A protein surface that mixes charged side chains, aromatic rings and exposed backbone sets a binder a difficult chemical problem: polar groups that lose their water need new partners, while nonpolar groups need a close fit. The surface here belonged to a winged helix-turn-helix transcriptional regulator from Mycobacteriales, possibly one domain of it, and the binder was a nanobody of 118 residues. All structures and outcomes described here were computed, and none was measured.

The target sequence: MALPRDYPAETCPIARSLEIIGERWTLLILRDAFHGVRRFTDFHNHLKVPKAVLAQRLSHLVEEGLLGTAVADSGGRAEYVLAPKGRQLWPVLSALAQWGAEHYQTADQRRIFVHVECGGKLDHRRLCIDCGDTP

The starting nanobody: QVQLQESGGGLVQAGGSLRLSCAASGSISSFGRMGWYRQAPGKEREFVAAISILGYTDYADSVKGRFTISRDNAKNTVYLQMNSLKPEDTAVYYCAVTDIGLTEKTYWGQGTQVTVSS

In silico complex, binder last:
């Protein structure tokens, strides 16, 4: 007897997490939010993702409780900020950045990353350096 | 754990310039946003400017075009260049640093006095 081809979605926590964060831009958006990016236009200018796609991804992250909206300190347009559920991804992003640096950066770049990691206090900065544009 | 050392305040004539500095140190996940707030006597503290670790800035309308915020990520230091100062800019200026990691917490400096005489 054959099992149904549409067997219910994964019970695997990783697979279920990927339904939320598995889209290419999503982890990069979260990286930038950890770097203090809050405005739609700043996400757009940094990531170069089409505006319609960015809007959809940000809306989805709000619906899933990884981001929230808040009124900007300057007043005016709403901003996107990390919510507690989204901040719990900090160790995941840090581990991914460390793995990426190990396998996809030069030895010189890796030494910089490891030095920051050995300091144990600036993983977020190293993540930014690895994943963002460099000057 | 987080210590903020502000400097650069003082007395200046209207139309003059000052540059504030705030060096941040301590055990935090990141220096995700750094910025400046100010409080004049008898008034509520108000936002002045902020800058993300990636260099994206935000300014209160009252200071746009006159103030420029910048940061040196290697030194965890934020600067506020204040030009074309007005008596209305007289206030205690507070450095603020927001740690964005597993938690989000904002740390405040002790403040530095800026006085603009007419």
């Amino acid at each position: 007897m054959a099992l149904p081809r549409d067997y219910p979605a994964e019970t695997c926590p990783i697979a279920r997490s990927l339904e939320i964060i598995g889209e290419r831009w999503t982890l990069l958006i979260l990286r930038d939010a950890f770097h203090g990016v809050r405005r739609f236009t700043d996400f757009h200018n940094h990531l170069k993702v089409p505006k319609a796609v960015l809007a959809q991804r940000l809306s989805h992250l709000v619906e899933e409780g990884l981001l929230g909206t808040a009124v900007a300190d300057s007043g005016g347009r709403a901003e996107y900020v990390l919510a507690p559920k989204g901040r719990q991804l900090w160790p995941v992003l840090s581990a991914l950045a460390q793995w990426g640096a190990e396998h996809y950066q030069t030895a010189d770049q890796r030494r910089i990353f490891v030095h920051v990691e050995c300091g144990g206090k600036l993983d977020h900065r190293r993540l930014c350096i690895d994943c963002g544009d460099t000057p | 754990q987080v210590q903020l050392q502000e400097s650069g305040g003082g007395l200046v004539q209207a139309g003059g310039s000052l540059r504030l500095s705030c060096a941040a140190s301590g055990s935090i996940s990141s220096f995700g946003r750094m910025g400046w707030y100010r409080q004049a006597p008898g008034k509520e503290r108000e936002f002045v400017a902020a800058i993300s670790i990636l260099g994206y800035t935000d300014y209160a309308d009252s200071v746009k075009g006159r103030f420029t915020i910048s940061r040196d990520n290697a030194k965890n230091t934020v600067y506020l260049q204040m030009n074309s100062l007005k008596p209305e800019d007289t206030a205690v200026y507070y450095c603020a640093v927001t740690d964005i990691g597993l938690t989000e917490k904002t740390y405040w400096g002790q403040g530095t006095q800026v006085t603009v005489s007419s």

Residues were numbered sequentially along each chain, not by an antibody scheme. At the start, the nanobody's CDR2 loop lay along the target's His35 to Arg39, CDR3 met its Phe34 and the helix bearing Arg87 and Trp90, and framework residues reached its Asp73 and Ser74.

The first variant combined serine 30 to glycine with leucine 102 to isoleucine, and was predicted to improve binding. In CDR1, Ser30 had only grazed the target's Phe34 and His124, and glycine made no lasting contact. In CDR3, Ile102 kept leucine's backbone hydrogen bond to the target's Arg87 and its packing against Trp90 and Pro91, but left Gln88. The pose shifted, and neither mutation could be credited alone. Both were carried forward in the new running best.

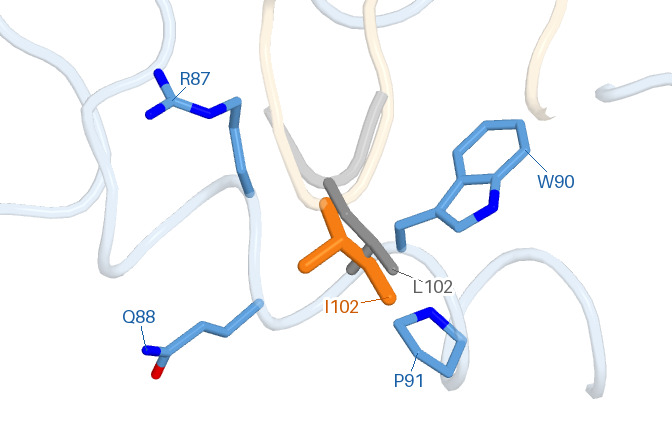
Leucine 102 to isoleucine beside the target's Arg87, Gln88, Trp90 and Pro91, with the old side chain gray, the new one orange and target residues blue. Each close-up shows one of several predicted models, with close polar atoms joined by dashes; some don't hold up in repeat predictions, and the text doesn't count them.

With glycine 30 to isoleucine, predicted affinity fell far below the running best. Gly30 had held no steady contact, yet its replacement left the nanobody without a reliable placement. A branched side chain may have crowded the loop or restricted its backbone.

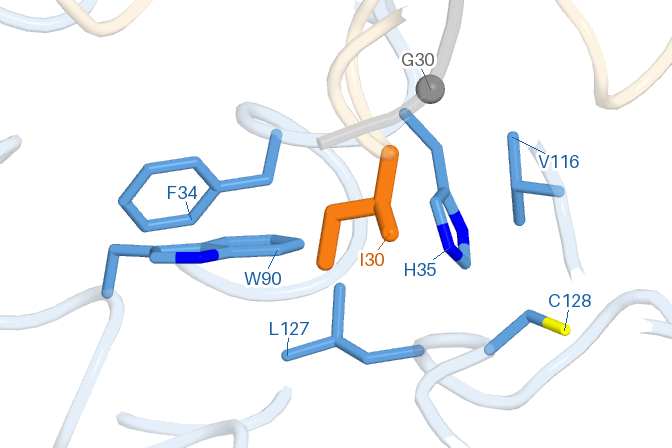
Glycine 30 to isoleucine, laid onto the earlier pose near the target's Phe34, His35 and Trp90.

Aspartate 58 to asparagine registered a steep drop in predicted affinity. This CDR2 aspartate had formed a salt bridge with the target's Arg39 and a hydrogen bond to Ser74, while lying near the like-charged Glu79. The amide kept the size but removed the charge, and no dependable complex emerged. Attraction to the arginine apparently outweighed any repulsion from the glutamate.

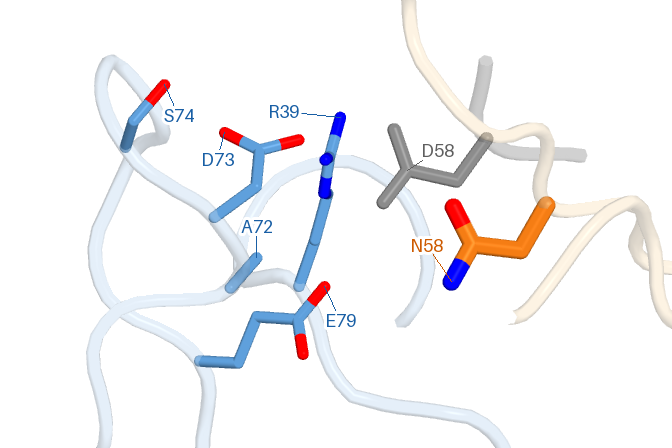
Aspartate 58 to asparagine, with the target's Arg39, Ser74 and Glu79.

The expected effect of serine 52 to tyrosine with threonine 57 to isoleucine was strongly detrimental. In CDR2, Ser52 had rested against the target's Gly36, and the backbone of Thr57 had hydrogen-bonded to its Arg39. The variant could not be placed with confidence. A large ring may have fitted poorly so near the target's backbone, but the paired mutations left the cause unresolved.

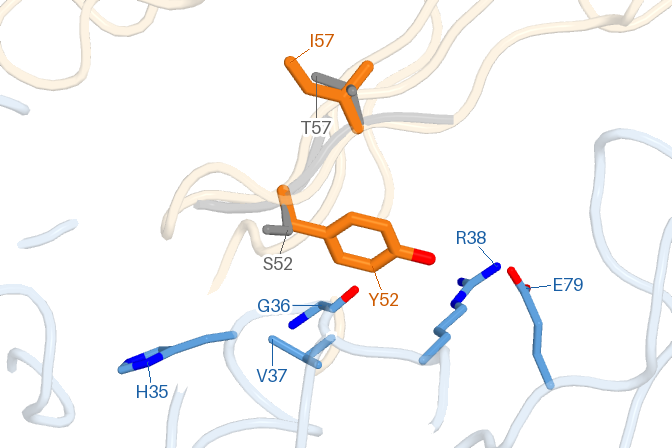
Serine 52 to tyrosine and threonine 57 to isoleucine, laid onto the earlier pose beside the target's His35 to Arg38.

Isoleucine 100 to valine with isoleucine 102 to proline was predicted to impair binding severely. Val100 still lay against the target's Phe34, but Pro102 retained only Trp90, losing Pro91 and the backbone hydrogen bond to Arg87. As the pose shifted, the binder's Glu104 gained a salt bridge to that arginine, while its Arg33 lost hold of the target's Gly36. Proline's constrained backbone could have reshaped CDR3, though the smaller valine may also have contributed.

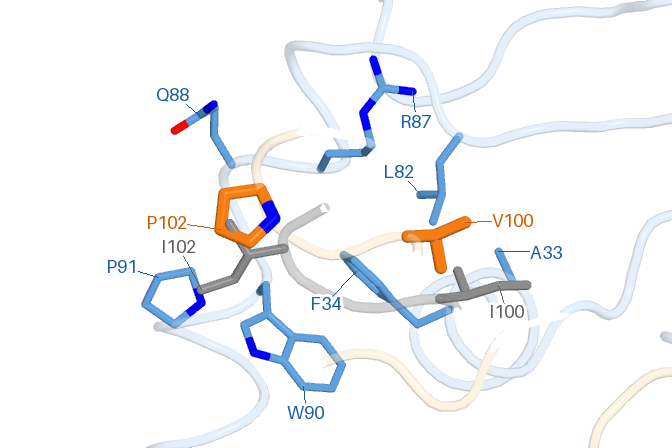
Isoleucine 100 to valine and isoleucine 102 to proline, with the target's Phe34, Arg87, Trp90 and Pro91.

After glycine 101 to aspartate, modelled affinity was greatly diminished. This CDR3 glycine had brushed the target's Phe34, Arg87 and Trp90, and the variant found no convincing pose. Despite the nearby arginine, a carboxylate was probably costly to desolvate beside two aromatic rings, and the loop may have needed glycine's flexibility.

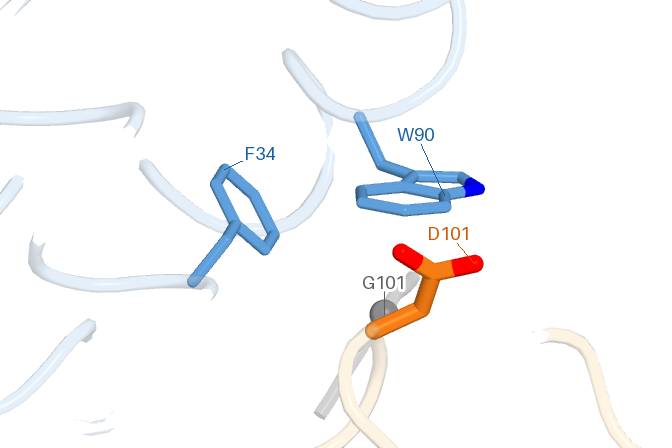
Glycine 101 to aspartate, laid onto the earlier pose beside the target's Phe34 and Trp90.

For isoleucine 100 to phenylalanine, the affinity prediction pointed sharply down. The isoleucine had packed against the target's Phe34, but offering that ring an aromatic partner yielded no trustworthy complex. Shape seemed to matter here as well as hydrophobicity.

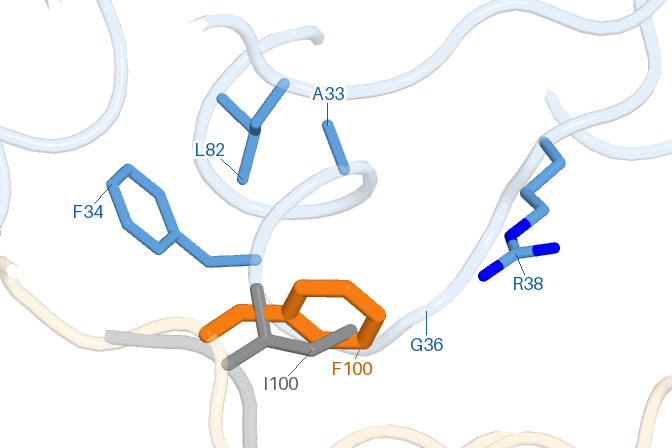
Isoleucine 100 to phenylalanine, with the target's Ala33, Phe34 and Leu82.

The computed effect of threonine 57 to lysine with aspartate 58 to lysine was highly unfavorable. Both original residues had engaged the target's Arg39, one through its backbone and one through its charge, and the variant had no well-defined pose. Two cations near an arginine would plausibly be repelled. This agreed with the asparagine result, although neither lysine was tested alone.

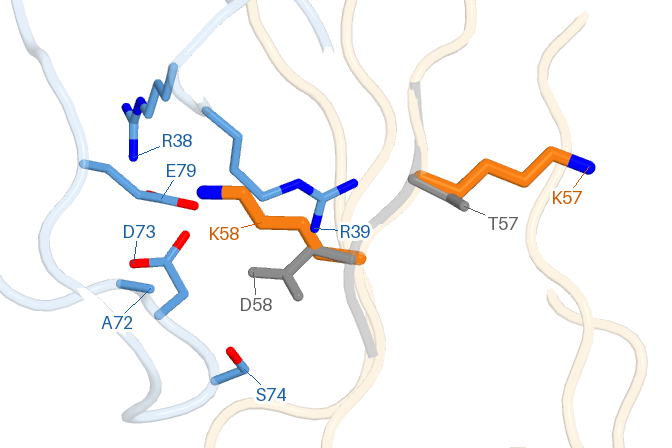
Threonine 57 to lysine and aspartate 58 to lysine, laid onto the earlier pose near the target's Arg39, Ser74 and Glu79.

Glycine 30 to phenylalanine was predicted to weaken binding greatly. Where glycine had no regular partner, the ring packed against the target's Arg31, His35, Ala97 and Phe113, but in a different pose. Together with the isoleucine result, this suggested that bulk at position 30 was incompatible with the earlier arrangement, and that new contacts did not make up for leaving it.

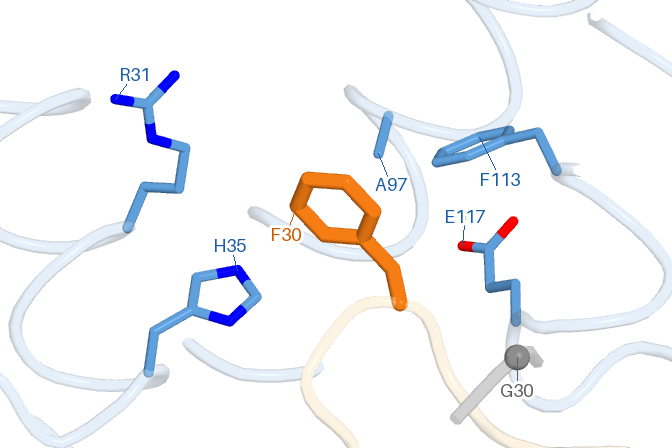
Glycine 30 to phenylalanine, with the old binder laid onto the new pose near the target's Arg31, His35, Ala97 and Phe113.

With arginine 33 to tyrosine, expected affinity ended far beneath the running best. This CDR1 arginine had hydrogen-bonded to the backbone of the target's Gly36, packed against Gly36 and Arg38, and formed a salt bridge with Asp73. Tyrosine removed the like charge beside Arg38, but its variant lacked a credible pose. A neutral ring presumably could not replace the guanidinium's polar interactions.

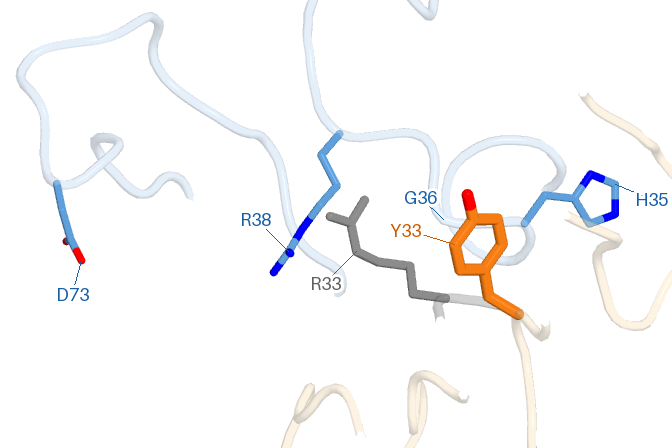
Arginine 33 to tyrosine, with the target's Gly36, Arg38 and Asp73.

Serine 52 to alanine registered a large fall in predicted affinity. Merely removing the hydroxyl from the residue beside the target's Gly36 left the binding mode uncertain. Crowding could not explain this, and neither did the contacts, since the serine had shown no hydrogen bond to the target. Its hydroxyl may have supported CDR2 itself.

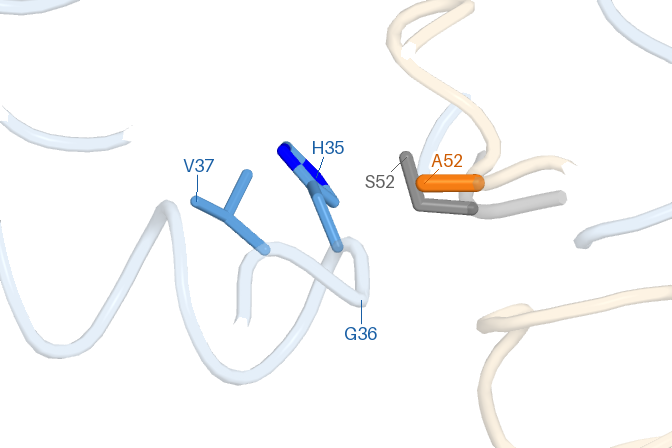
Serine 52 to alanine, with the target's His35, Gly36 and Val37.

The expected effect of glycine 32 to arginine was detrimental, though more moderately so. This CDR1 glycine had skimmed the target's Phe34, His35 and Gly36, whereas arginine packed against Phe34 and His35 in a shifted pose. Making room for it may have cost more than the packing returned.

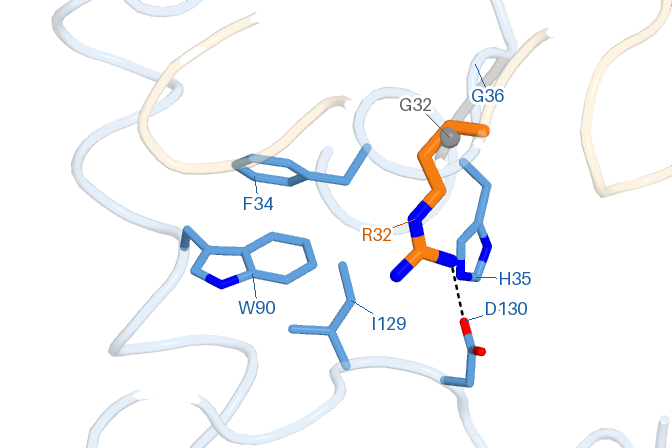
Glycine 32 to arginine, with the target's Phe34, His35 and Gly36.

Serine 52 to isoleucine was predicted to harm binding severely. No secure pose replaced the one in which serine met the target's Gly36. Alanine, isoleucine and, in a paired mutation, tyrosine had now all fared badly, suggesting that this position needed both small size and a hydroxyl.

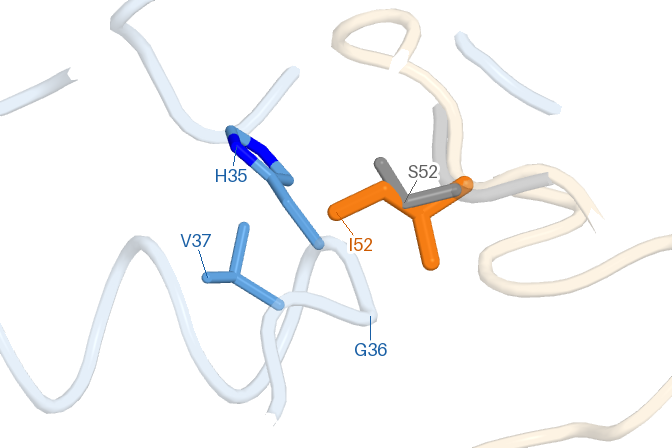
Serine 52 to isoleucine, laid onto the earlier pose beside the target's His35, Gly36 and Val37.

After tyrosine 56 to aspartate, computed affinity was much reduced. The CDR2 ring had lain against the target's Asp42 and His46, and without it the complex was poorly defined. Aspartate probably both forfeited that packing and brought a like charge toward the target's Asp42.

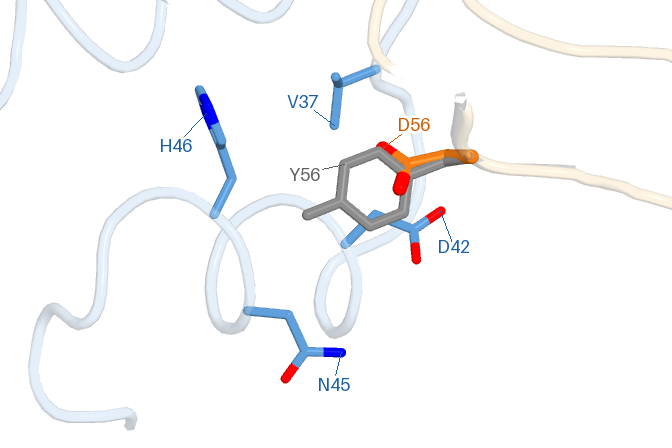
Tyrosine 56 to aspartate, laid onto the earlier pose near the target's Asp42, Asn45 and His46.

For isoleucine 53 to serine, the affinity prediction pointed up. In CDR2, Ile53 had packed against the target's His35 and shared a backbone-to-backbone hydrogen bond with it. Serine kept that bond and added hydrogen bonds to the histidine's backbone and side chain. The pose shifted, and the binder's Ser29 left the target's Trp90. Satisfying the histidine's polar groups was apparently worth more than the lost packing, and the mutation was kept.

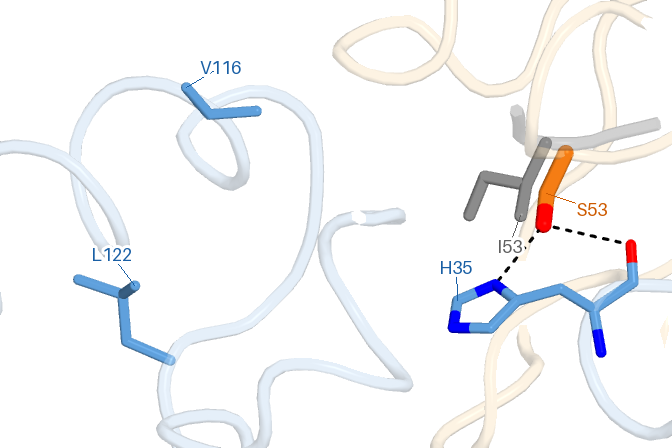
Isoleucine 53 to serine, with the target's His35, Val116 and Leu122.

That variant was the best overall. Carrying Gly30, Ser53 and Ile102, it had a confidently modelled interface and was predicted to bind far better than the starting nanobody.

The final sequence: QVQLQESGGGLVQAGGSLRLSCAASGSISGFGRMGWYRQAPGKEREFVAAISSLGYTDYADSVKGRFTISRDNAKNTVYLQMNSLKPEDTAVYYCAVTDIGITEKTYWGQGTQVTVSS

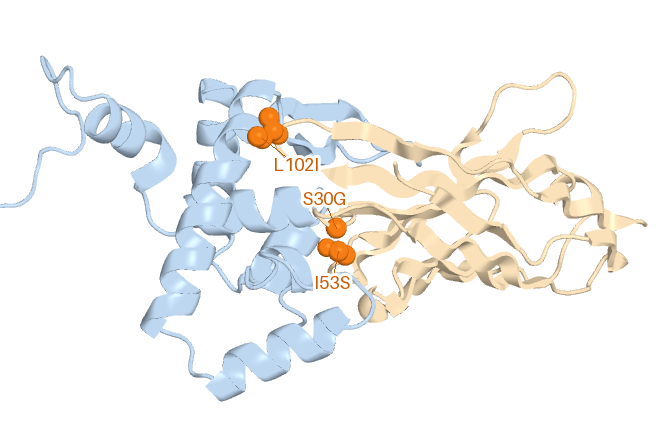
The final complex, with the target pale blue, the binder pale orange and side chains that differ from the start as orange spheres.

The predictions favored a binder that matched the target's His35 to Arg39 stretch with precise polar chemistry: serine 53 for His35, serine 52 and arginine 33 at Gly36, and a carboxylate at position 58 for Arg39. Around these, they favored an aromatic ring at 56 against the target's Asp42 and His46, isoleucine at 100 against its Phe34, and a branched aliphatic residue at 102 against its Trp90 and Pro91. The binder's Tyr37, Phe47, Leu54 and Glu104 also made contact but were never varied. The changes to avoid were bulk or charge in place of the binder's glycines 30, 32 and 101, loss of the charges at 33 and 58, an acid at 56, an aromatic ring at 100 and, less certainly, proline at 102.